Scientist: The binder covers a mostly helical surface, lined with arginines and hydrophobic side chains, on an HTH merR-type domain-containing protein from Arenimonas.

The target sequence is: MNIGKVSKLTGLSARMIRHYEAQGILHSPRRRESGHRDYGAEEIRTLRFIRNARDLGFRIADIGRLIELSRLGPCGSTAIEALVAERLRELRRQEDEIQANRRRLEHLLQMPPPATPGCALVGLLAGELVPA

The starting minibinder, with 89 residues, is: DEDLAEEFQMQVLMALDGADDYVEERGVRDRRFYREHRRKVRRLERRAARFRADVKNNGGIVSRRHLRQIRDIARDTRRLARDVRRALQ

Colleague: Every structure and outcome here is computed, with no affinity measured.

Scientist: Binder Glu6, in helix 1, grazes target Gln23, Ile60 and Ala61. Does p.Glu6Ala reduce affinity?

Colleague: No, predicted affinity increases, making this the current lead. Ala6 only brushes Ile60. Perhaps removing an unpaired charge from the interface edge helps.

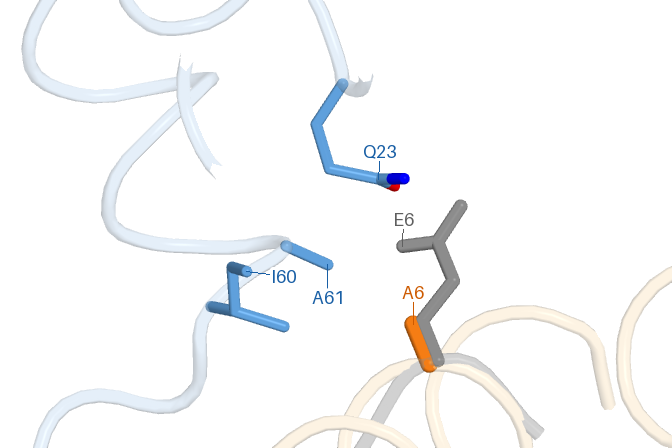
Mutation p.Glu6Ala near target Gln23, Ile60 and Ala61, with the old side chain gray, the new orange and target residues blue. Here and below, any dashes link polar atoms that lie close in one sampled model; only those that persist from model to model count as bonds in the text.

Scientist: In helix 2, Glu45 lies against target Arg15 and forms a salt bridge. Should I expect p.Glu45Gln to change binding?

Colleague: Predicted binding stays intact, so the current lead stands. Gln45 still rests on Arg15, and a hydrogen bond apparently substitutes for the charge pair.

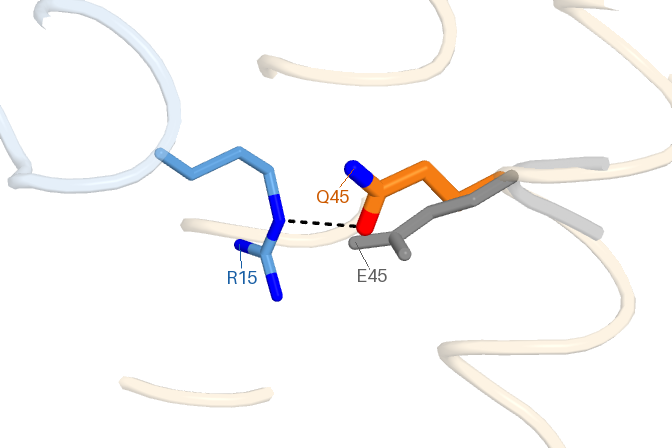
Mutation p.Glu45Gln beside target Arg15.

Scientist: Met10, in helix 1, nestles among target Met16, Tyr20, Arg54 and Ile60. Is complex formation favoured by p.Met10Tyr?

Colleague: Strongly favoured in the model, and it becomes the current lead. Tyr10 keeps those neighbours and hydrogen-bonds to Tyr20. Binder Met14 gains contact with Met16 and Arg54, though binder Glu7 loses its Arg54 salt bridge. A ring with a polar tip seems to suit this partly hydrophobic site.

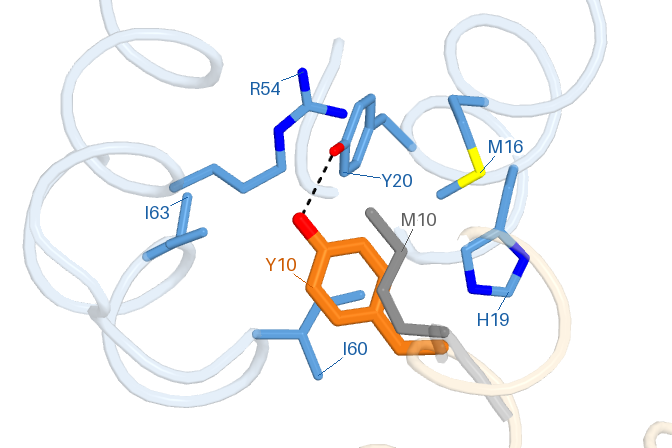
Mutation p.Met10Tyr among target Met16, Tyr20, Arg54 and Ile60.

Scientist: One turn along, Leu13 sits against target Arg15, Met16 and His19. Does p.Leu13Trp reduce affinity?

Colleague: Yes, predicted affinity falls sharply. Trp13 keeps Met16 and His19 but loses Arg15, and binder Gln9 leaves His19. The large ring probably fits poorly.

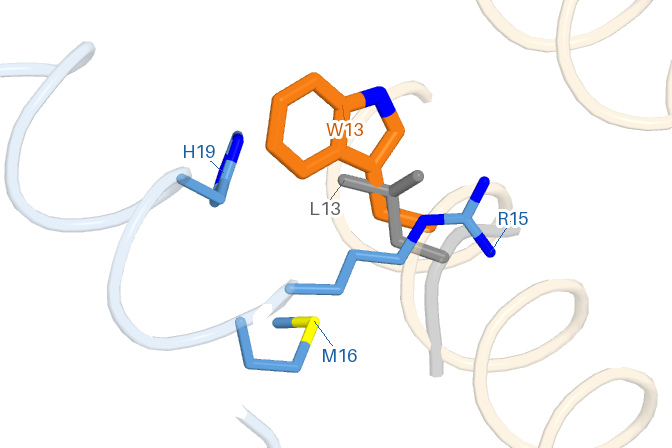
Mutation p.Leu13Trp near target Arg15, Met16 and His19.

Scientist: Would p.Leu13His, at that same spot, leave binding intact?

Colleague: No, the prediction is much worse. His13 also loses Arg15, although binder Asp17 now leans against it. A flat, polar ring seems a poor substitute for leucine's hydrophobic branches.

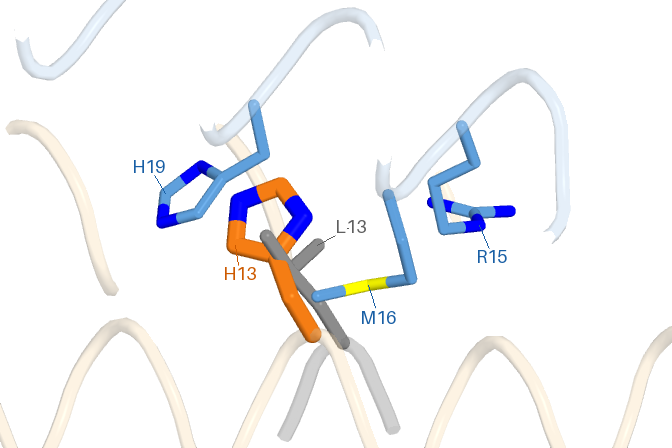
Mutation p.Leu13His near target Arg15, Met16 and His19.

Scientist: Back at Glu45, paired with target Arg15, is the complex favoured by p.Glu45Pro?

Colleague: It is computed to be disfavoured. Pro45 scarcely reaches Arg15, binder Leu13 and Asp17 lose their Arg15 interactions, and Met14 leaves target Met16. Proline may distort helix 2 and unsettle its neighbours.

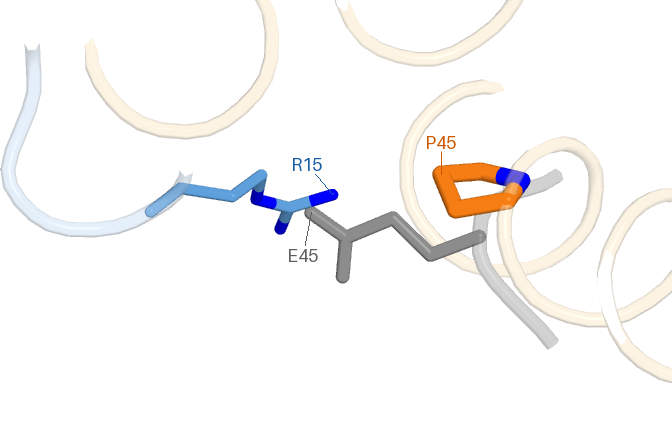
Mutation p.Glu45Pro beside target Arg15.

Scientist: Arg52, in helix 2, hydrogen-bonds to target Gln23. Does p.Arg52Gln reduce affinity?

Colleague: No, predicted affinity is steady, and the current lead stays. Gln52 makes no lasting contact, suggesting that the bond contributes little.

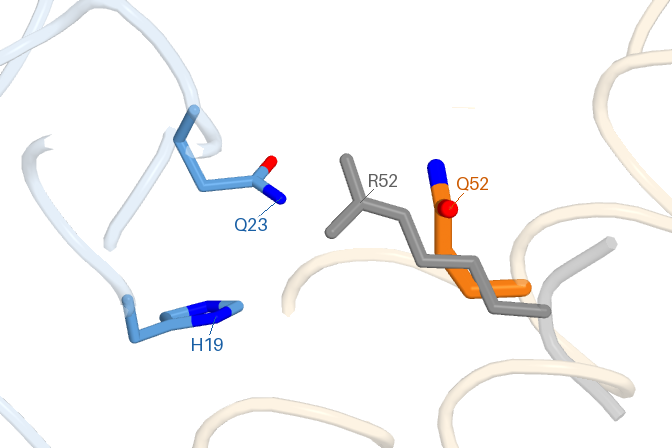
Mutation p.Arg52Gln near target His19 and Gln23.

Scientist: This step pairs Leu13, against target Arg15, Met16 and His19, with Val41, which grazes Arg15 from helix 2. Should p.Leu13Ala/p.Val41Ile change binding?

Colleague: For the worse, by prediction. Ala13 loses Arg15, while Ile41 still grazes it. Binder Asp17 trades its Arg15 salt bridge for packing, and Gln9 gains a hydrogen bond to target Gln23. Alanine may be too small, but the mutations' effects cannot be separated.

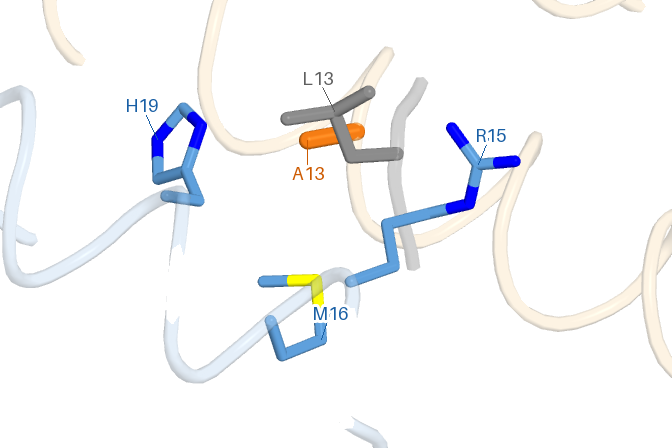
Mutation p.Leu13Ala near target Arg15, Met16 and His19.

Scientist: And p.Val41Leu alone, at that light Arg15 contact: favoured or disfavoured?

Colleague: Disfavoured in the model. Leu41 has no steady target contact, but losing so faint a touch hardly explains the drop.

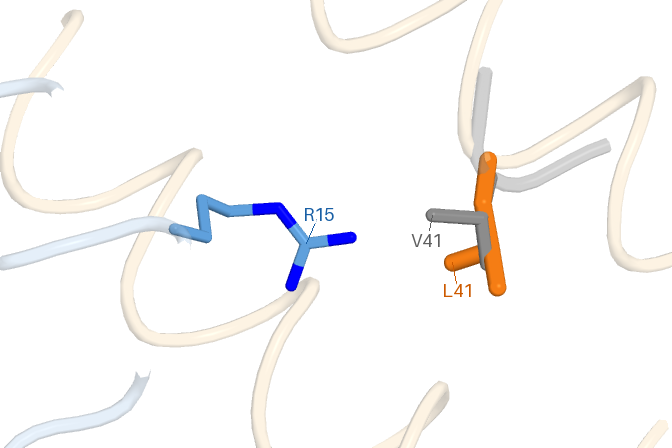
Mutation p.Val41Leu near target Arg15.

Scientist: Gln9 rests on target His19, and Glu45 pairs with Arg15. Does p.Gln9Glu/p.Glu45Arg reduce affinity?

Colleague: Yes, predicted affinity drops steeply. Glu9 hardly meets His19, and Arg45 presses a positive charge against Arg15. Binder Leu13 loses Arg15 and Met14 loses Met16. Repulsion is plausible, though either mutation could contribute.

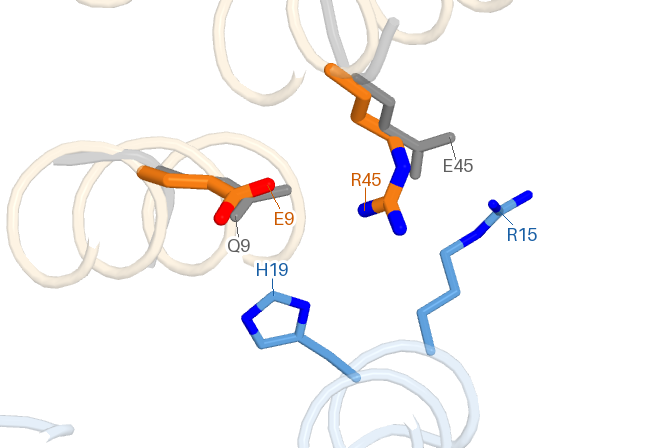
Mutations p.Gln9Glu/p.Glu45Arg near target Arg15 and His19.

Scientist: Asp17, in helix 1, hydrogen-bonds to target Ser13, forms a salt bridge with Arg15 and touches Met16. Should p.Asp17Trp leave binding intact?

Colleague: No, modelled binding is far worse. Trp17 covers Arg15, Met16 and His19 but makes neither polar bond. Binder Leu13 loses Arg15 and Met16, and Gln9 loses His19. The bulk probably displaces better contacts.

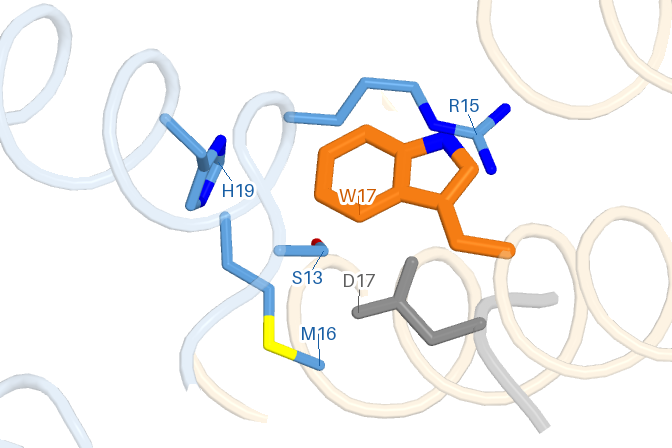
Mutation p.Asp17Trp near target Ser13, Arg15, Met16 and His19.

Scientist: Glu25, in helix 1, has no steady target contact. Is the complex favoured by p.Glu25Ala?

Colleague: Predicted formation is essentially unaffected, so the current lead remains. Ala25 also stays clear of the target, and binder Met14 loses Met16 at no evident cost.

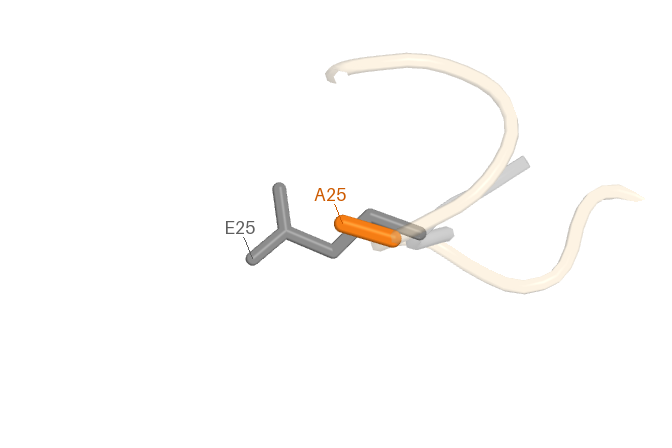
Mutation p.Glu25Ala, with no target residue close enough to draw.

Scientist: Tyr10 sits among target Met16, Tyr20, Arg54 and Ile60, hydrogen-bonded to Tyr20. Does p.Tyr10Phe reduce affinity?

Colleague: Yes, greatly, in the prediction. Phe10 keeps the packing but lacks the hydrogen bond. Only the hydroxyl differs, so it appears important with this ring in place.

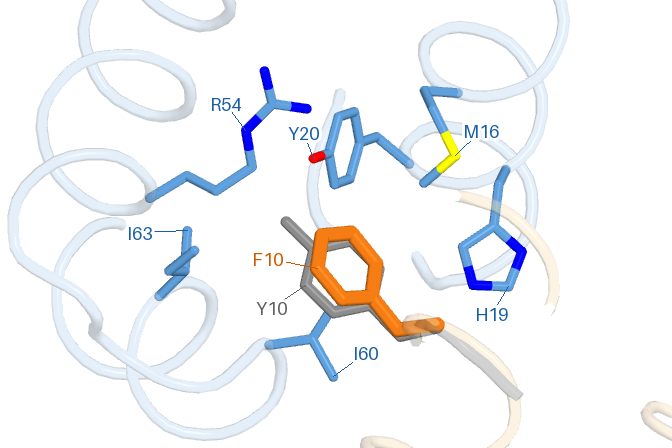
Mutation p.Tyr10Phe among target Met16, Tyr20, Arg54 and Ile60.

Scientist: Ala19, in helix 1, makes no lasting target contact. Should p.Ala19Ile change binding?

Colleague: It is expected to leave binding intact and is not carried forward. Ile19 likewise stays off the target, presumably leaving its extra bulk with nothing to grip there.

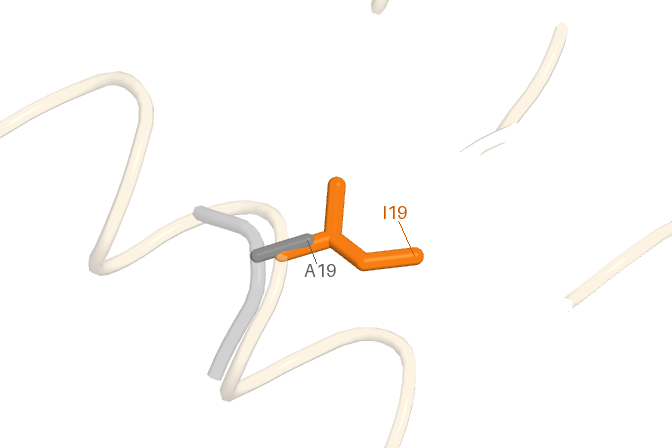
Mutation p.Ala19Ile, with no target residue close enough to draw.

Scientist: Is the complex favoured if p.Glu45Tyr replaces the salt bridge to target Arg15?

Colleague: The model shows little difference, so Glu45 stays. Tyr45 lies against Arg15, perhaps offsetting the lost charge pair. Binder Leu13 loses Arg15 and Met14 loses Met16, so those losses alone need not be costly.

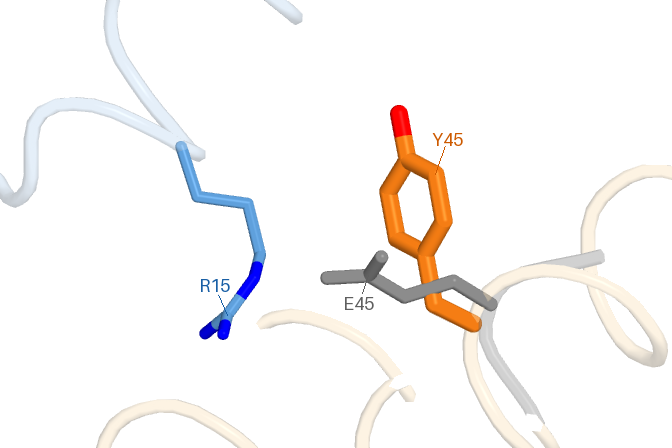
Mutation p.Glu45Tyr beside target Arg15.

Scientist: Glu7, in helix 1, leans on target Arg59 and hydrogen-bonds to the Ile60 backbone, while Arg52 bonds to Gln23. Does p.Glu7Gln/p.Arg52His reduce affinity?

Colleague: No, predicted affinity rises, and the pair joins the current lead. Gln7 keeps both interactions, while His52 only skims Gln23. The contacts don't explain the gain, and neither mutation can be credited alone.

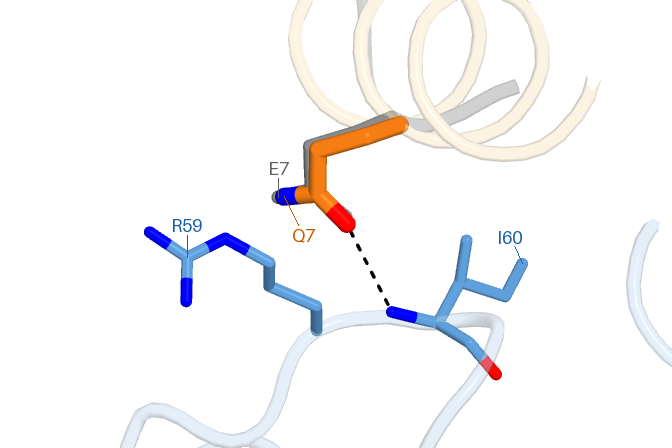
Mutation p.Glu7Gln near target Arg59 and Ile60.

Scientist: Gln7 now holds those Arg59 and Ile60 contacts, and Tyr10 occupies its site by target Tyr20. Should p.Gln7Glu/p.Tyr10Val change binding?

Colleague: For the worse, as modelled. Glu7 keeps its contacts and adds a salt bridge to Arg54. Val10 retains Met16 and Ile60 but loses Tyr20 and Arg54, and binder Met14 leaves Arg54. Valine probably underfills the site, though this step doesn't isolate it.

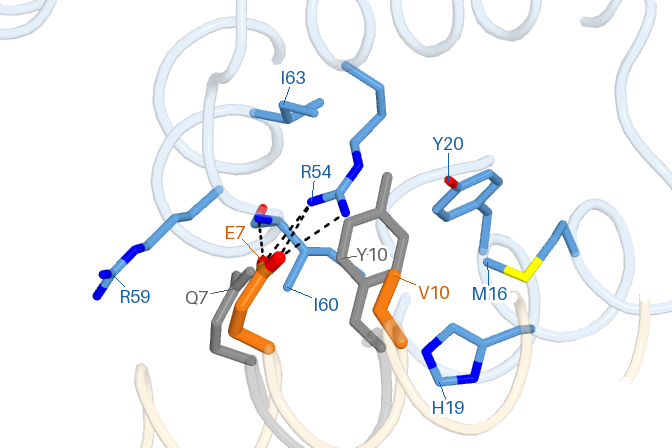
Mutations p.Gln7Glu/p.Tyr10Val near target Met16, Tyr20, Arg54, Arg59 and Ile60.

Scientist: Asp20, in helix 1, forms a salt bridge with target Arg15. Is the complex favoured by p.Asp20Tyr?

Colleague: Strongly disfavoured, by prediction. Tyr20 of the binder only rests against Arg15, and Leu13 loses that contact. Unlike position 45, this one seems to need its charge or small size.

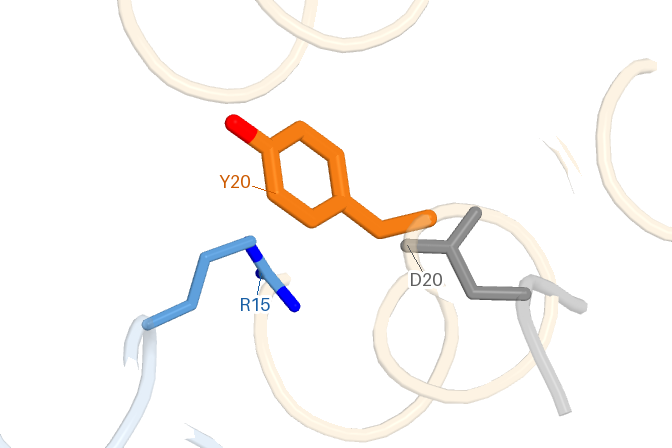
Mutation p.Asp20Tyr beside target Arg15.

Scientist: Asp17 bonds to target Ser13 and Arg15. Does p.Asp17Leu reduce affinity?

Colleague: Yes, the prediction is far worse, and the binder's placement is too uncertain to describe contacts. Leucine is much nearer aspartate's size than tryptophan is, which suggests the polar bonds themselves matter.

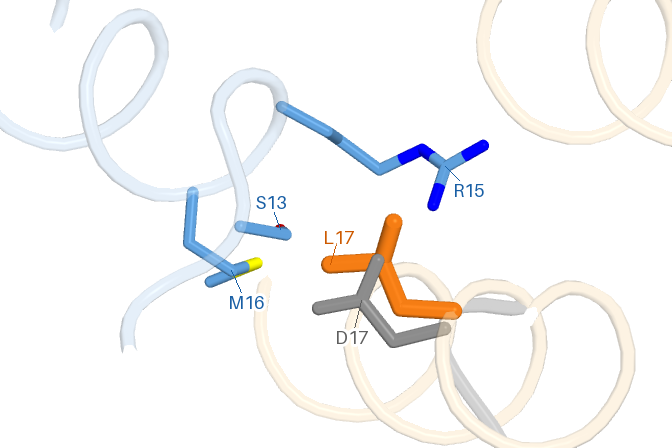
Mutation p.Asp17Leu laid onto the earlier design's pose, near target Ser13, Arg15 and Met16.

Scientist: Which design comes out best?

Colleague: The one carrying p.Glu6Ala/p.Glu7Gln/p.Met10Tyr/p.Arg52His. It is predicted to bind far better than the start, with a confidently modelled interface.

Its sequence is: DEDLAAQFQYQVLMALDGADDYVEERGVRDRRFYREHRRKVRRLERRAARFHADVKNNGGIVSRRHLRQIRDIARDTRRLARDVRRALQ

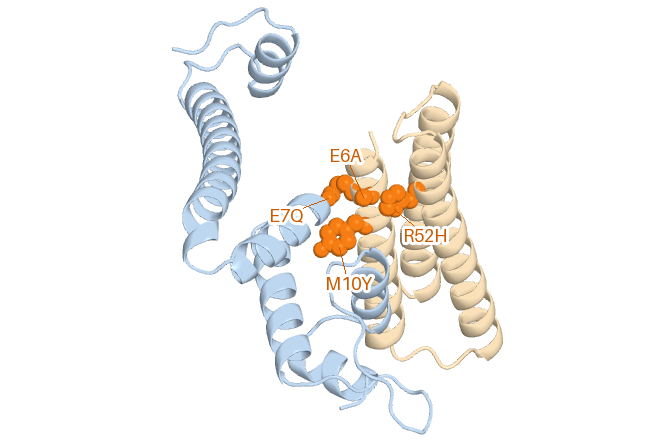
The final complex, with the target pale blue, the binder pale orange and side chains differing from the start as orange spheres.

Scientist: What does this target want from a binder?

Colleague: The predictions favor an interface carried by helix 1. Position 10 wants tyrosine, packed among target Met16, Tyr20, Arg54 and Ile60, with its hydroxyl bonded to Tyr20. Position 13 suits a medium-sized aliphatic leucine against Arg15, Met16 and His19. Aspartates at 17 and 20 pair with Arg15, and Asp17 also bonds to Ser13.

Around that core, the favored design has a small Ala6, Gln7 at the target's Ile60 backbone, Asp3 paired with Arg65, Gln9 on His19 and Met14 on Arg54. Position 45 accepts glutamate, glutamine or tyrosine, and position 52 can do without its hydrogen bond.

The predictions argue against removing the hydroxyl at 10, rings at 13, hydrophobic replacements for Asp17 or Asp20, leucine at 41, proline at 45 and, less certainly, a positive charge facing target Arg15.